Q: The target is a DUF4351 domain-containing protein from Romeriopsis navalis, possibly just one domain of it.

Target sequence: MTTIMIYKFSTLSRQEVEKMLGIEDSLQNTRFYQEAKAEGEYARSQSLVMRLLNKKIGNLNPKATEAIGQLDINQLDDLAIALLSFESIEDLNTWLKQHQ

Starting minibinder: SLKLRLKIFALVLKNFPKKKFKNEKDVEILKELFNDAGSPISDDVKEIVIEFEDKGGGGFDLFVNGKKYSESEVLSIVSNPIILKTLIALIMQ

This is the structural model for those sequences.
Amino acid sequence: MTTIMIYKFSTLSRQEVEKMLGIEDSLQNTRFYQEAKAEGEYARSQSLVMRLLNKKIGNLNPKATEAIGQLDINQLDDLAIALLSFESIEDLNTWLKQHQ
Amino acid sequence: SLKLRLKIFALVLKNFPKKKFKNEKDVEILKELFNDAGSPISDDVKEIVIEFEDKGGGGFDLFVNGKKYSESEVLSIVSNPIILKTLIALIMQ
């Protein structure tokens, strides 16, 4: 006798996981808490993204560095994911132009 | 919350219980992520294997090149959103 009770290993798309993580971050931070904490966490997040870019496409010029410094935390998150597919500085420049 | 991030991380790992990274740039990205999380991987490593072991009851063990990660080491990964999201993206690619 076959009992079909399907405990499906759910296959999550990358986009769904990224969305859930974005929702969780938003719920975790209130506006006041976010302002006080965000300055330190932003600097750490920016430093990490810059190091990842360096490993992926090499040294960045000052113009690219300045542009990255103007991104908000959500754009830094998006850049951290996008950079995994970068092959050159031109990919970064294209991405930055599309995310001004 | 950290609790939700742990659940998401465990769910991803459950769907990818053994992931091997051999691409030089992926390995270098992973080294930066783990270094920033406080659990550095040696510079001479050329291949990274991330393994998940379900302990039941919502618990799990994480192994990186055979090293079992402590709870505090796992929490350091999930507490940084960029580390967690980038790691998940690498695992799921």

All structures and binding effects here are computed predictions rather than laboratory measurements.

The first trial pairs Lys14Val with Glu32Asp. The binder's Lys14 has no steady target contact, while Glu32 lies against the target's Arg51, Leu52 and Lys55, forming a salt bridge with Arg51. Is binding tighter or looser?

A: Far looser, by prediction, with no reliable placement on the target. Aspartate keeps the charge but may be too short to reach Arg51, though either edit could be responsible.

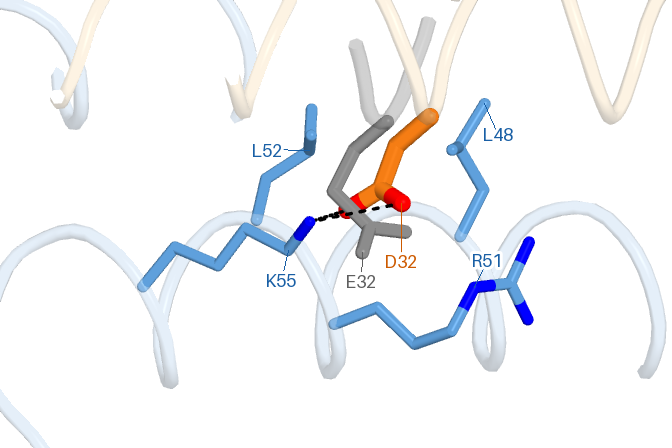
Glu32Asp near the target's Arg51, Leu52 and Lys55, with the old side chain gray, the new one orange and target residues blue. Only one of the repeated predictions is pictured each time, with dashes for its possible hydrogen bonds; a bond that most other predictions lack is treated as absent in the text.

Q: Met92, in the binder's fourth helix, rests on the target's Leu12, Ser13, Arg14 and Val17. How does Met92Thr compare with the baseline, still the starting design?

A: It is predicted to bind comparably, and the baseline stands. Threonine only grazes Arg14, which suggests that methionine's packing here contributes little.

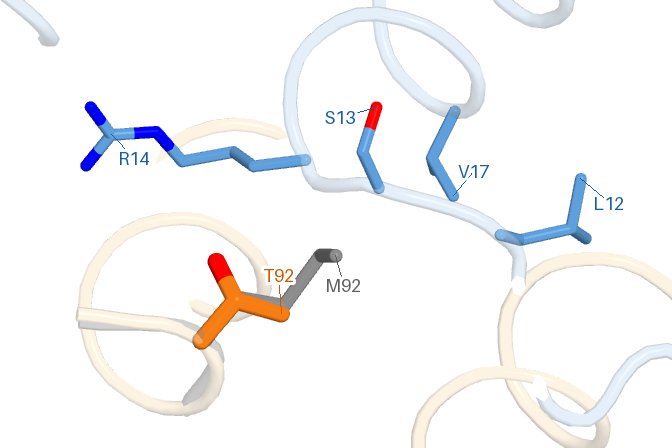
Met92Thr beside the target's Leu12, Ser13, Arg14 and Val17.

Q: In the binder's second helix, Asp26 brushes the target's Lys56, and Glu28 packs and forms a salt bridge with Lys55. Is Asp26Glu with Glu28Tyr likely to harm binding?

A: Yes, severe harm is predicted, and no dependable pose emerges. Tyrosine removes the charge facing Lys55, a plausible cause that this pair alone cannot establish.

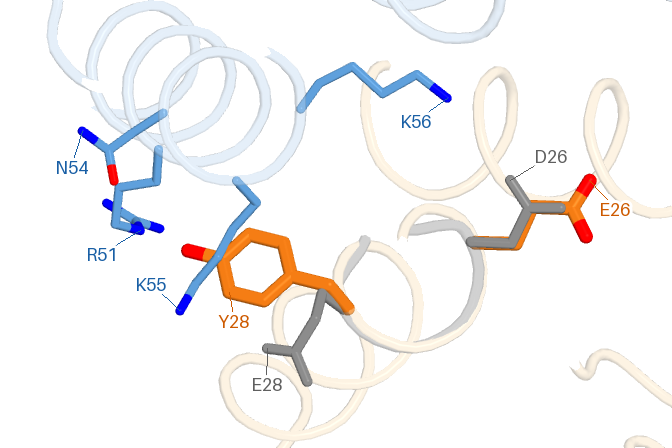
Glu28Tyr and Asp26Glu, laid onto the earlier pose, near the target's Lys55 and Lys56.

Q: Lys7, in the binder's first helix, has no steady contact. How does Lys7Leu affect the bound state?

A: Its computed stability is about the same, so the edit is not kept. Leucine barely reaches the target's Met1. The binder's Arg5 loses a salt bridge to the target's Asp25, and Ala89 and Met92 lose some packing, apparently at little cost.

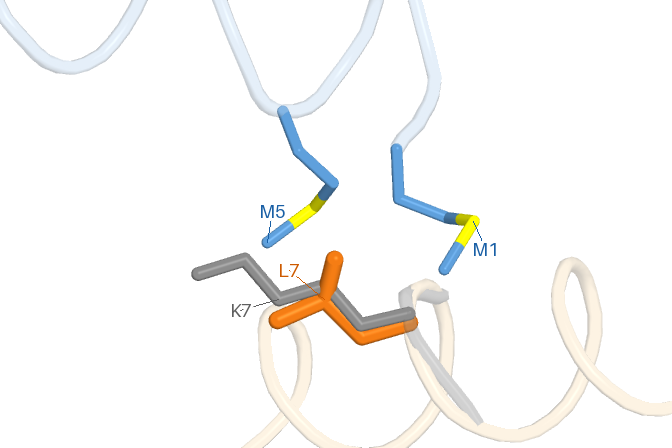
Lys7Leu near the target's Met1 and Met5, with the old binder laid onto the new pose.

Q: The binder's Ile8 packs against the target's Met20 and Leu21. Its Asp36 forms salt bridges with Arg44 and Arg51, makes a backbone hydrogen bond with Arg44 and touches Leu48. True or false: Ile8Thr with Asp36Glu costs binding.

A: False; predicted binding improves, and both edits enter the baseline. Glu36 keeps aspartate's interactions and adds packing against Arg44. Thr8 has no steady contact, and the binder's Arg5 and Met92 lose contacts with the target's Gln28 and Leu12, respectively. The longer acid may fit the arginines better, but neither edit can be credited alone.

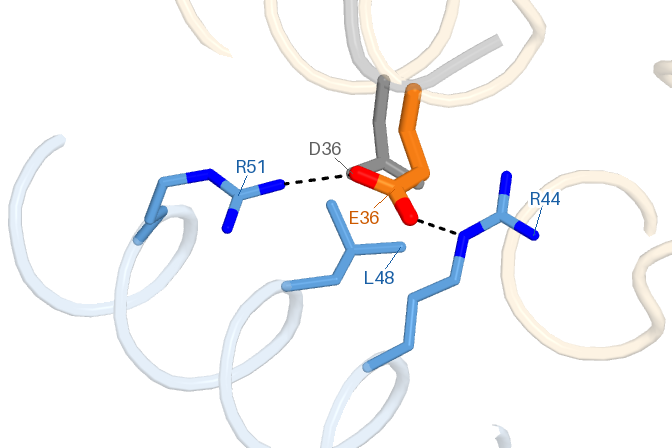
Asp36Glu with the target's Arg44, Leu48 and Arg51.

Q: The binder's Glu32 still pairs with the target's Arg51, and Ile82, in its fourth helix, contacts the target's Ser45, Val49, Leu76 and Asp77. Any benefit from Glu32Leu with Ile82Val?

A: None. The pair is a major predicted liability, leaving the binding position uncertain. Leucine cannot form the salt bridge and valine offers less packing surface; either or both could matter.

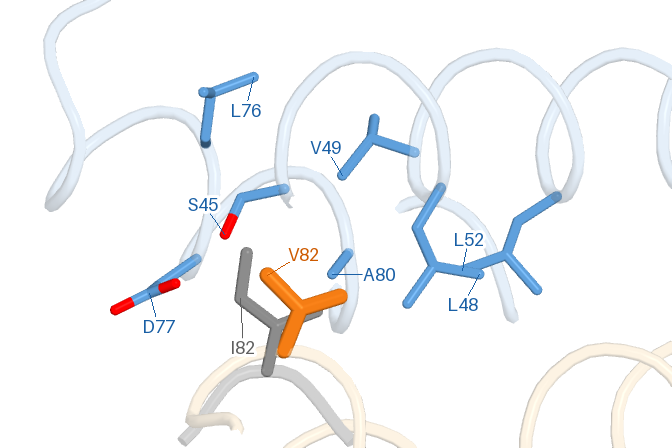
Ile82Val among the target's Ser45, Val49, Leu76 and Asp77.

Q: Ile29, in the binder's second helix, sits against the target's Leu52. Does Ile29Leu bind more tightly or more loosely?

A: More loosely, in the prediction. Leucine touches Leu52 and also Lys56 and Leu83, but the binder's Thr86 loses the target's Leu84. Isoleucine's shape may let the neighbouring side chains fit better, even though leucine reaches further.

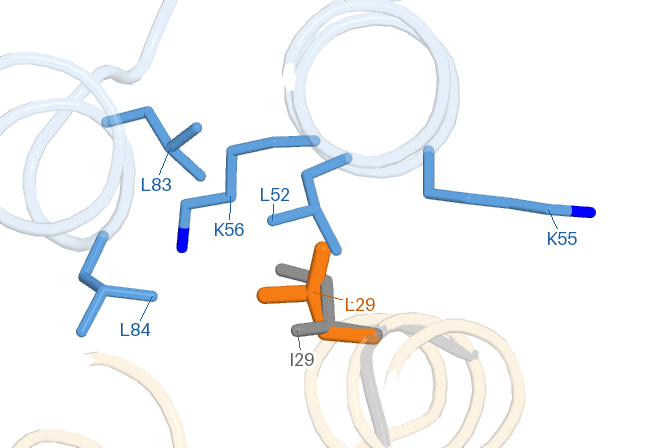
Ile29Leu near the target's Leu52, Lys56, Leu83 and Leu84, with the old binder laid onto the new pose.

Q: Back to the binder's Glu32, with its salt bridge to the target's Arg51 and packing on Leu52 and Lys55. How does Glu32Gln compare with the baseline?

A: It is expected to bind worse. Glutamine keeps the Leu52 and Lys55 packing but offers Arg51 a hydrogen bond in place of the salt bridge. With size nearly unchanged, the negative charge appears to matter.

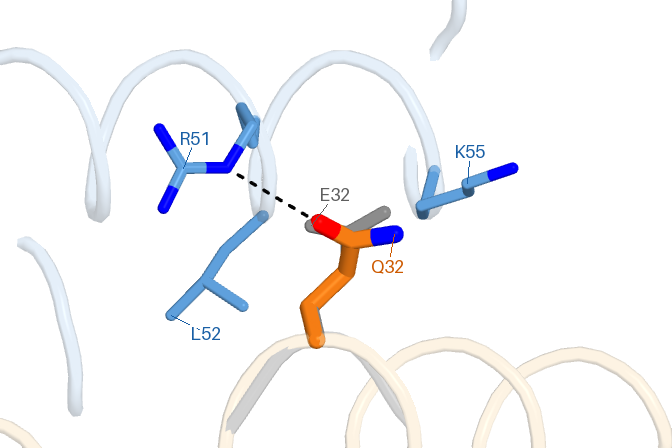
Glu32Gln with the target's Arg51, Leu52 and Lys55, the old binder laid onto the new pose.

Q: The binder's Glu36 bridges the target's Arg44 and Arg51 and touches Leu48. Is Glu36Trp likely to be harmful?

A: Yes, predicted binding falls sharply. Tryptophan lies against Arg44, Ser47, Leu48 and Arg51, but the salt bridges and backbone hydrogen bond are gone. The binder's Glu32 gains a salt bridge to the target's Lys55 while losing its packing on Arg51. Aromatic bulk seems a poor substitute for an acid here.

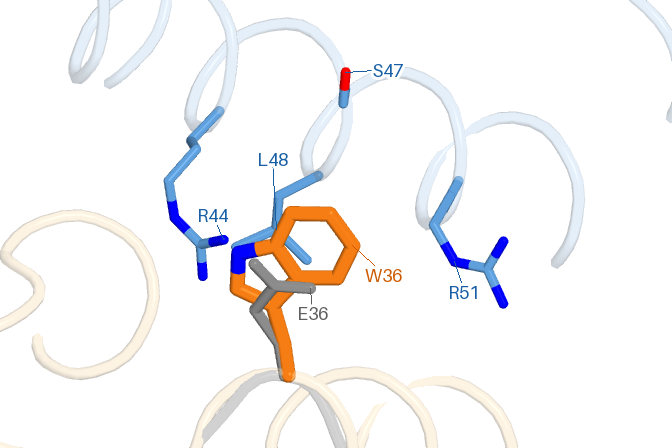
Glu36Trp against the target's Arg44, Ser47, Leu48 and Arg51, with the old binder laid onto the new pose.

Q: What does Glu28Tyr alone do to the bound state, given that the binder's Glu28 pairs with the target's Lys55?

A: The modelled complex is strongly destabilised, with no trustworthy pose. This edit is therefore damaging without Asp26Glu, probably through lost charge pairing and an awkwardly large ring.

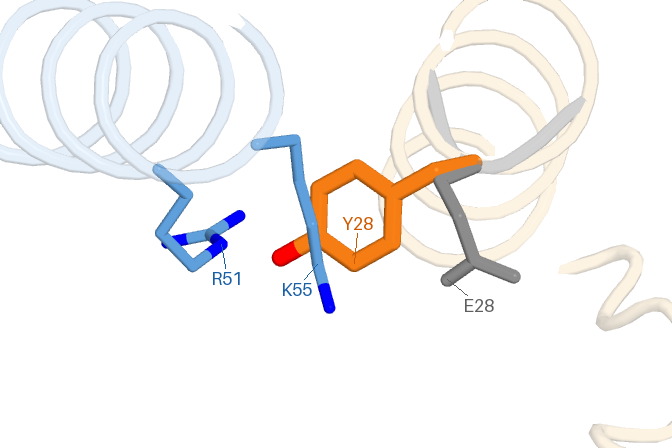
Glu28Tyr, laid onto the earlier pose, near the target's Arg51 and Lys55.

Q: The binder's Ile29 packs against the target's Leu52, and Glu36 pairs with Arg44 and Arg51. True or false: Ile29Trp with Glu36Lys costs binding.

A: True; the predicted loss is large, and the binder finds no convincing position. Tryptophan may crowd Leu52, while lysine would bring positive charge toward the arginines. Their effects cannot be separated.

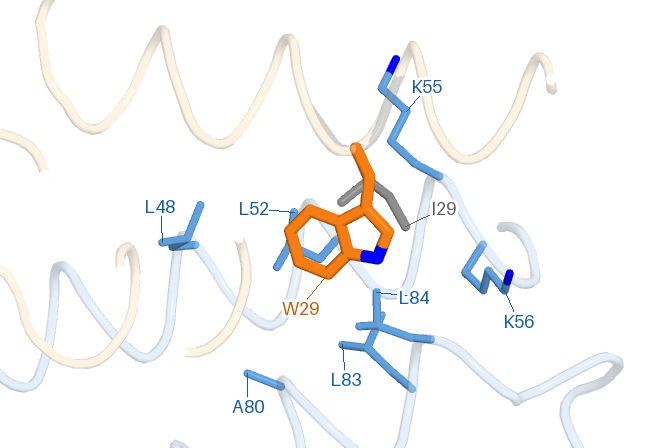
Ile29Trp, laid onto the earlier pose, among the target's Leu48, Leu52, Lys56 and Leu83.

Q: Leu11, in the binder's first helix, makes no steady contact with the target. Any benefit from Leu11Gln?

A: Yes, a predicted benefit, and the edit joins the baseline. Glutamine makes no steady contact either, so the contacts do not explain the gain.

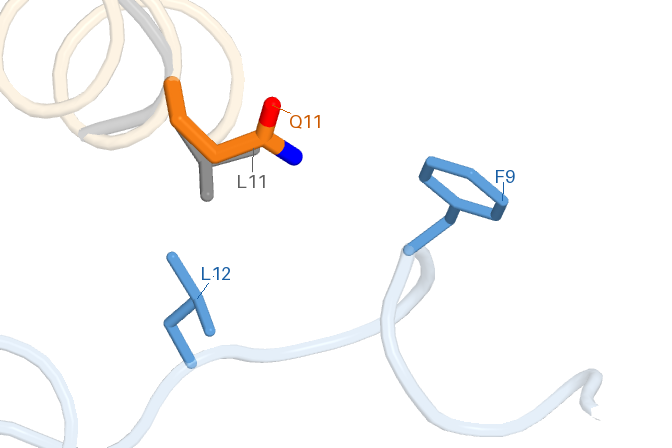
Leu11Gln near the target's Phe9 and Leu12, with the old binder laid onto the new pose.

Q: The binder's Leu33 rests on the target's Leu52. Is binding tighter or looser with Leu33Arg?

A: Much looser, as modelled, and no credible pose remains. Arginine would place a charge against a hydrophobic patch already bordered by positive residues, which likely disrupts the packing.

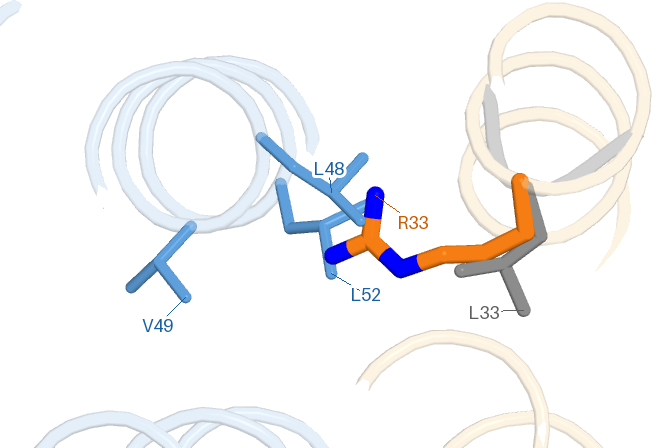
Leu33Arg, laid onto the earlier pose, near the target's Leu48, Val49 and Leu52.

Q: The binder's Ile82 now touches the target's Ser45, Leu48, Val49, Leu76 and Asp77. How does Ile82Lys compare with the baseline?

A: Predicted binding is far worse, with the placement unresolved. Although Asp77 is nearby, much of this site is nonpolar, and burying lysine's charge there is probably costly.

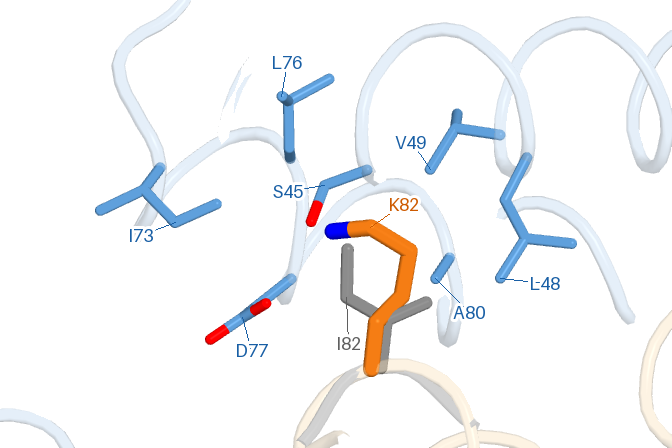
Ile82Lys, laid onto the earlier pose, among the target's Ser45, Leu48, Val49, Leu76 and Asp77.

Q: The binder's Arg5 has no steady contact by now, while Glu36 still bridges the target's Arg44 and Arg51. Is Arg5Glu with Glu36Lys likely to be harmful?

A: Yes, very harmful by prediction, with no reliable bound arrangement. Repulsion between Lys36 and the arginines would fit both trials containing that edit, although it never appears alone.

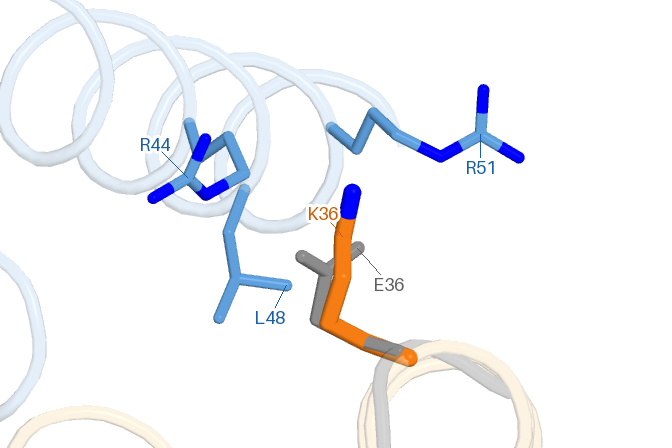
Glu36Lys beside the target's Arg44, Leu48 and Arg51.

Q: Thr86, in the binder's fourth helix, packs against the target's Leu84. How does Thr86Trp affect the bound state?

A: It is predicted to be greatly destabilised. Tryptophan contacts Leu52, Lys56, Leu83 and Leu84 and hydrogen bonds to the backbone of Ala80, but the binder shifts. Its fourth helix gains contacts, while Ile29 and Glu32 lose the target's Leu52, and Ile82 loses Ser45. The ring seems too large, displacing the second helix from its packing.

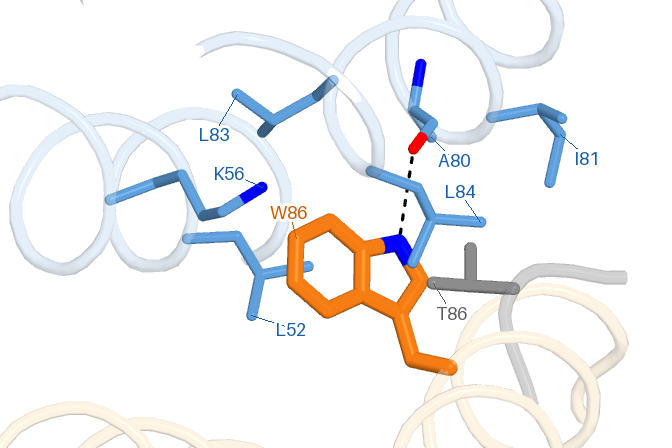
Thr86Trp among the target's Leu52, Lys56, Ala80, Leu83 and Leu84.

Q: Start again from the binder's Thr86, resting on the target's Leu84. True or false: Thr86Val costs binding.

A: False; it gains predicted binding and becomes the baseline. Valine touches Leu52 and Ala80 as well as Leu84, though the binder's Ile82 loses the target's Val49, Leu76 and Asp77. Exchanging a hydroxyl for a methyl probably suits this hydrophobic site without crowding it.

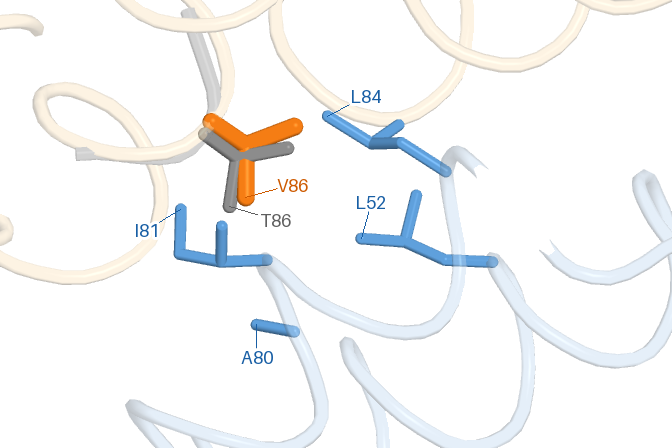
Thr86Val with the target's Leu52, Ala80 and Leu84.

Q: The binder's Glu36 pairs with the target's Arg44 and Arg51, and its Lys85 with Asp77. Any benefit from Glu36Ala with Lys85Arg?

A: None; predicted binding is worse. Ala36 keeps only the Leu48 contact. Arg85 forms salt bridges with Asp77 and Asp78 and packs against Leu21, Asp77 and Ile81, while the binder's Ile82 regains Asp77. Losing the acid at position 36 may outweigh those additions, but the effect of Lys85Arg alone is unknown.

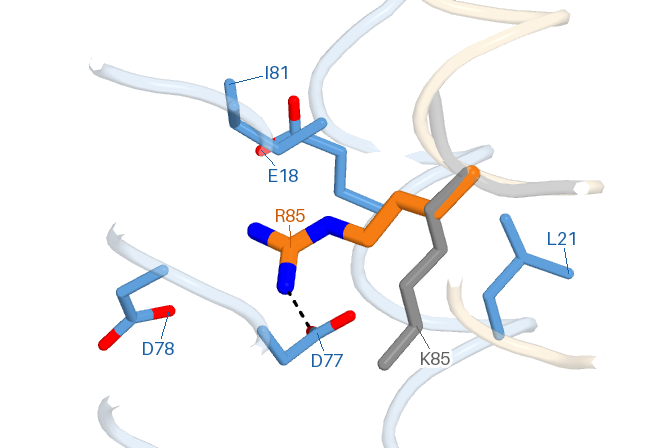
Lys85Arg near the target's Leu21, Asp77, Asp78 and Ile81, with the old binder laid onto the new pose.

Q: The binder's Glu28 retains its packing and salt bridge with the target's Lys55. Does Glu28Arg bind more tightly or more loosely?

A: More loosely, the prediction says. Arginine still lies against Lys55 and hydrogen bonds to its backbone, but the salt bridge is lost. As with tyrosine, giving up the complementary charge is the likely cost.

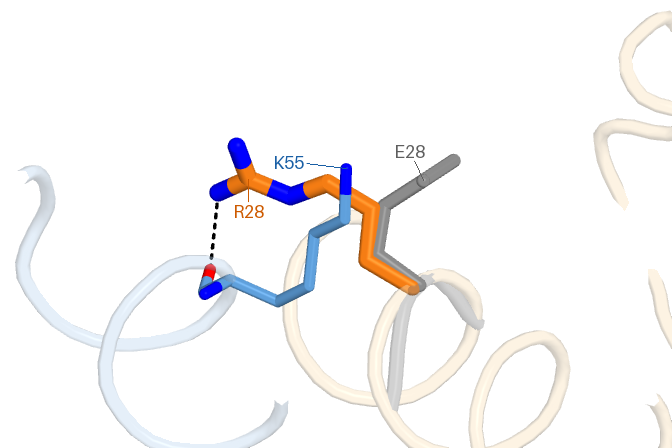
Glu28Arg beside the target's Lys55, with the old binder laid onto the new pose.

Q: Which design is best overall?

A: The one carrying Ile8Thr, Leu11Gln, Asp36Glu and Thr86Val. It is predicted to bind far better than the starting design, with a confidently modelled interface.

Final sequence: SLKLRLKTFAQVLKNFPKKKFKNEKDVEILKELFNEAGSPISDDVKEIVIEFEDKGGGGFDLFVNGKKYSESEVLSIVSNPIILKVLIALIMQ

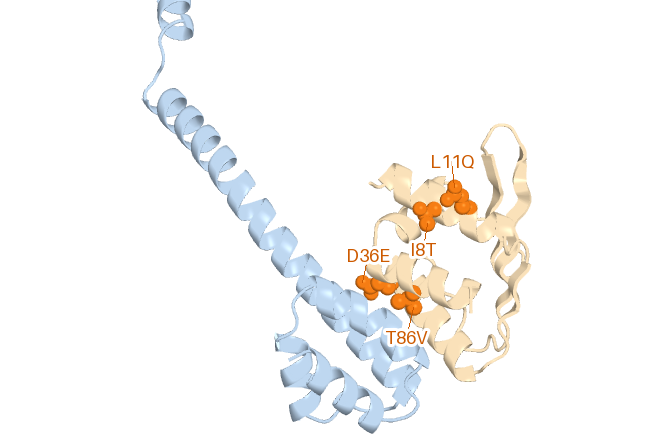
The final complex, with the target pale blue, the binder pale orange and side chains that differ from the start as orange spheres.

Q: What does this target want from a binder?

A: The predictions favor acids along its positively charged helix and compact hydrophobic side chains against its leucines. The binder's second helix supplies the acids: Glu28 for the target's Lys55, Glu32 for Arg51, and Glu36 for Arg44 and Arg51. The binder's Lys25 hydrogen bonds to the backbone of the target's Lys56, and its Lys85 pairs with Asp77.

For packing, the binder's Ile29, Leu33 and Val86 meet the target's Leu52, its Ile82 meets Ser45 and Leu48, and its Val86 and Leu90 cover Leu84. The binder's first helix and Met92 make no steady contact in the final model.

The predictions argue against neutralising or reversing the acids, putting positive charges at binder positions 33 or 82, replacing Ile29 with leucine, and placing large rings at 28, 36 or 86. They favor matched charge and a close fit over side chains that simply touch more of the target.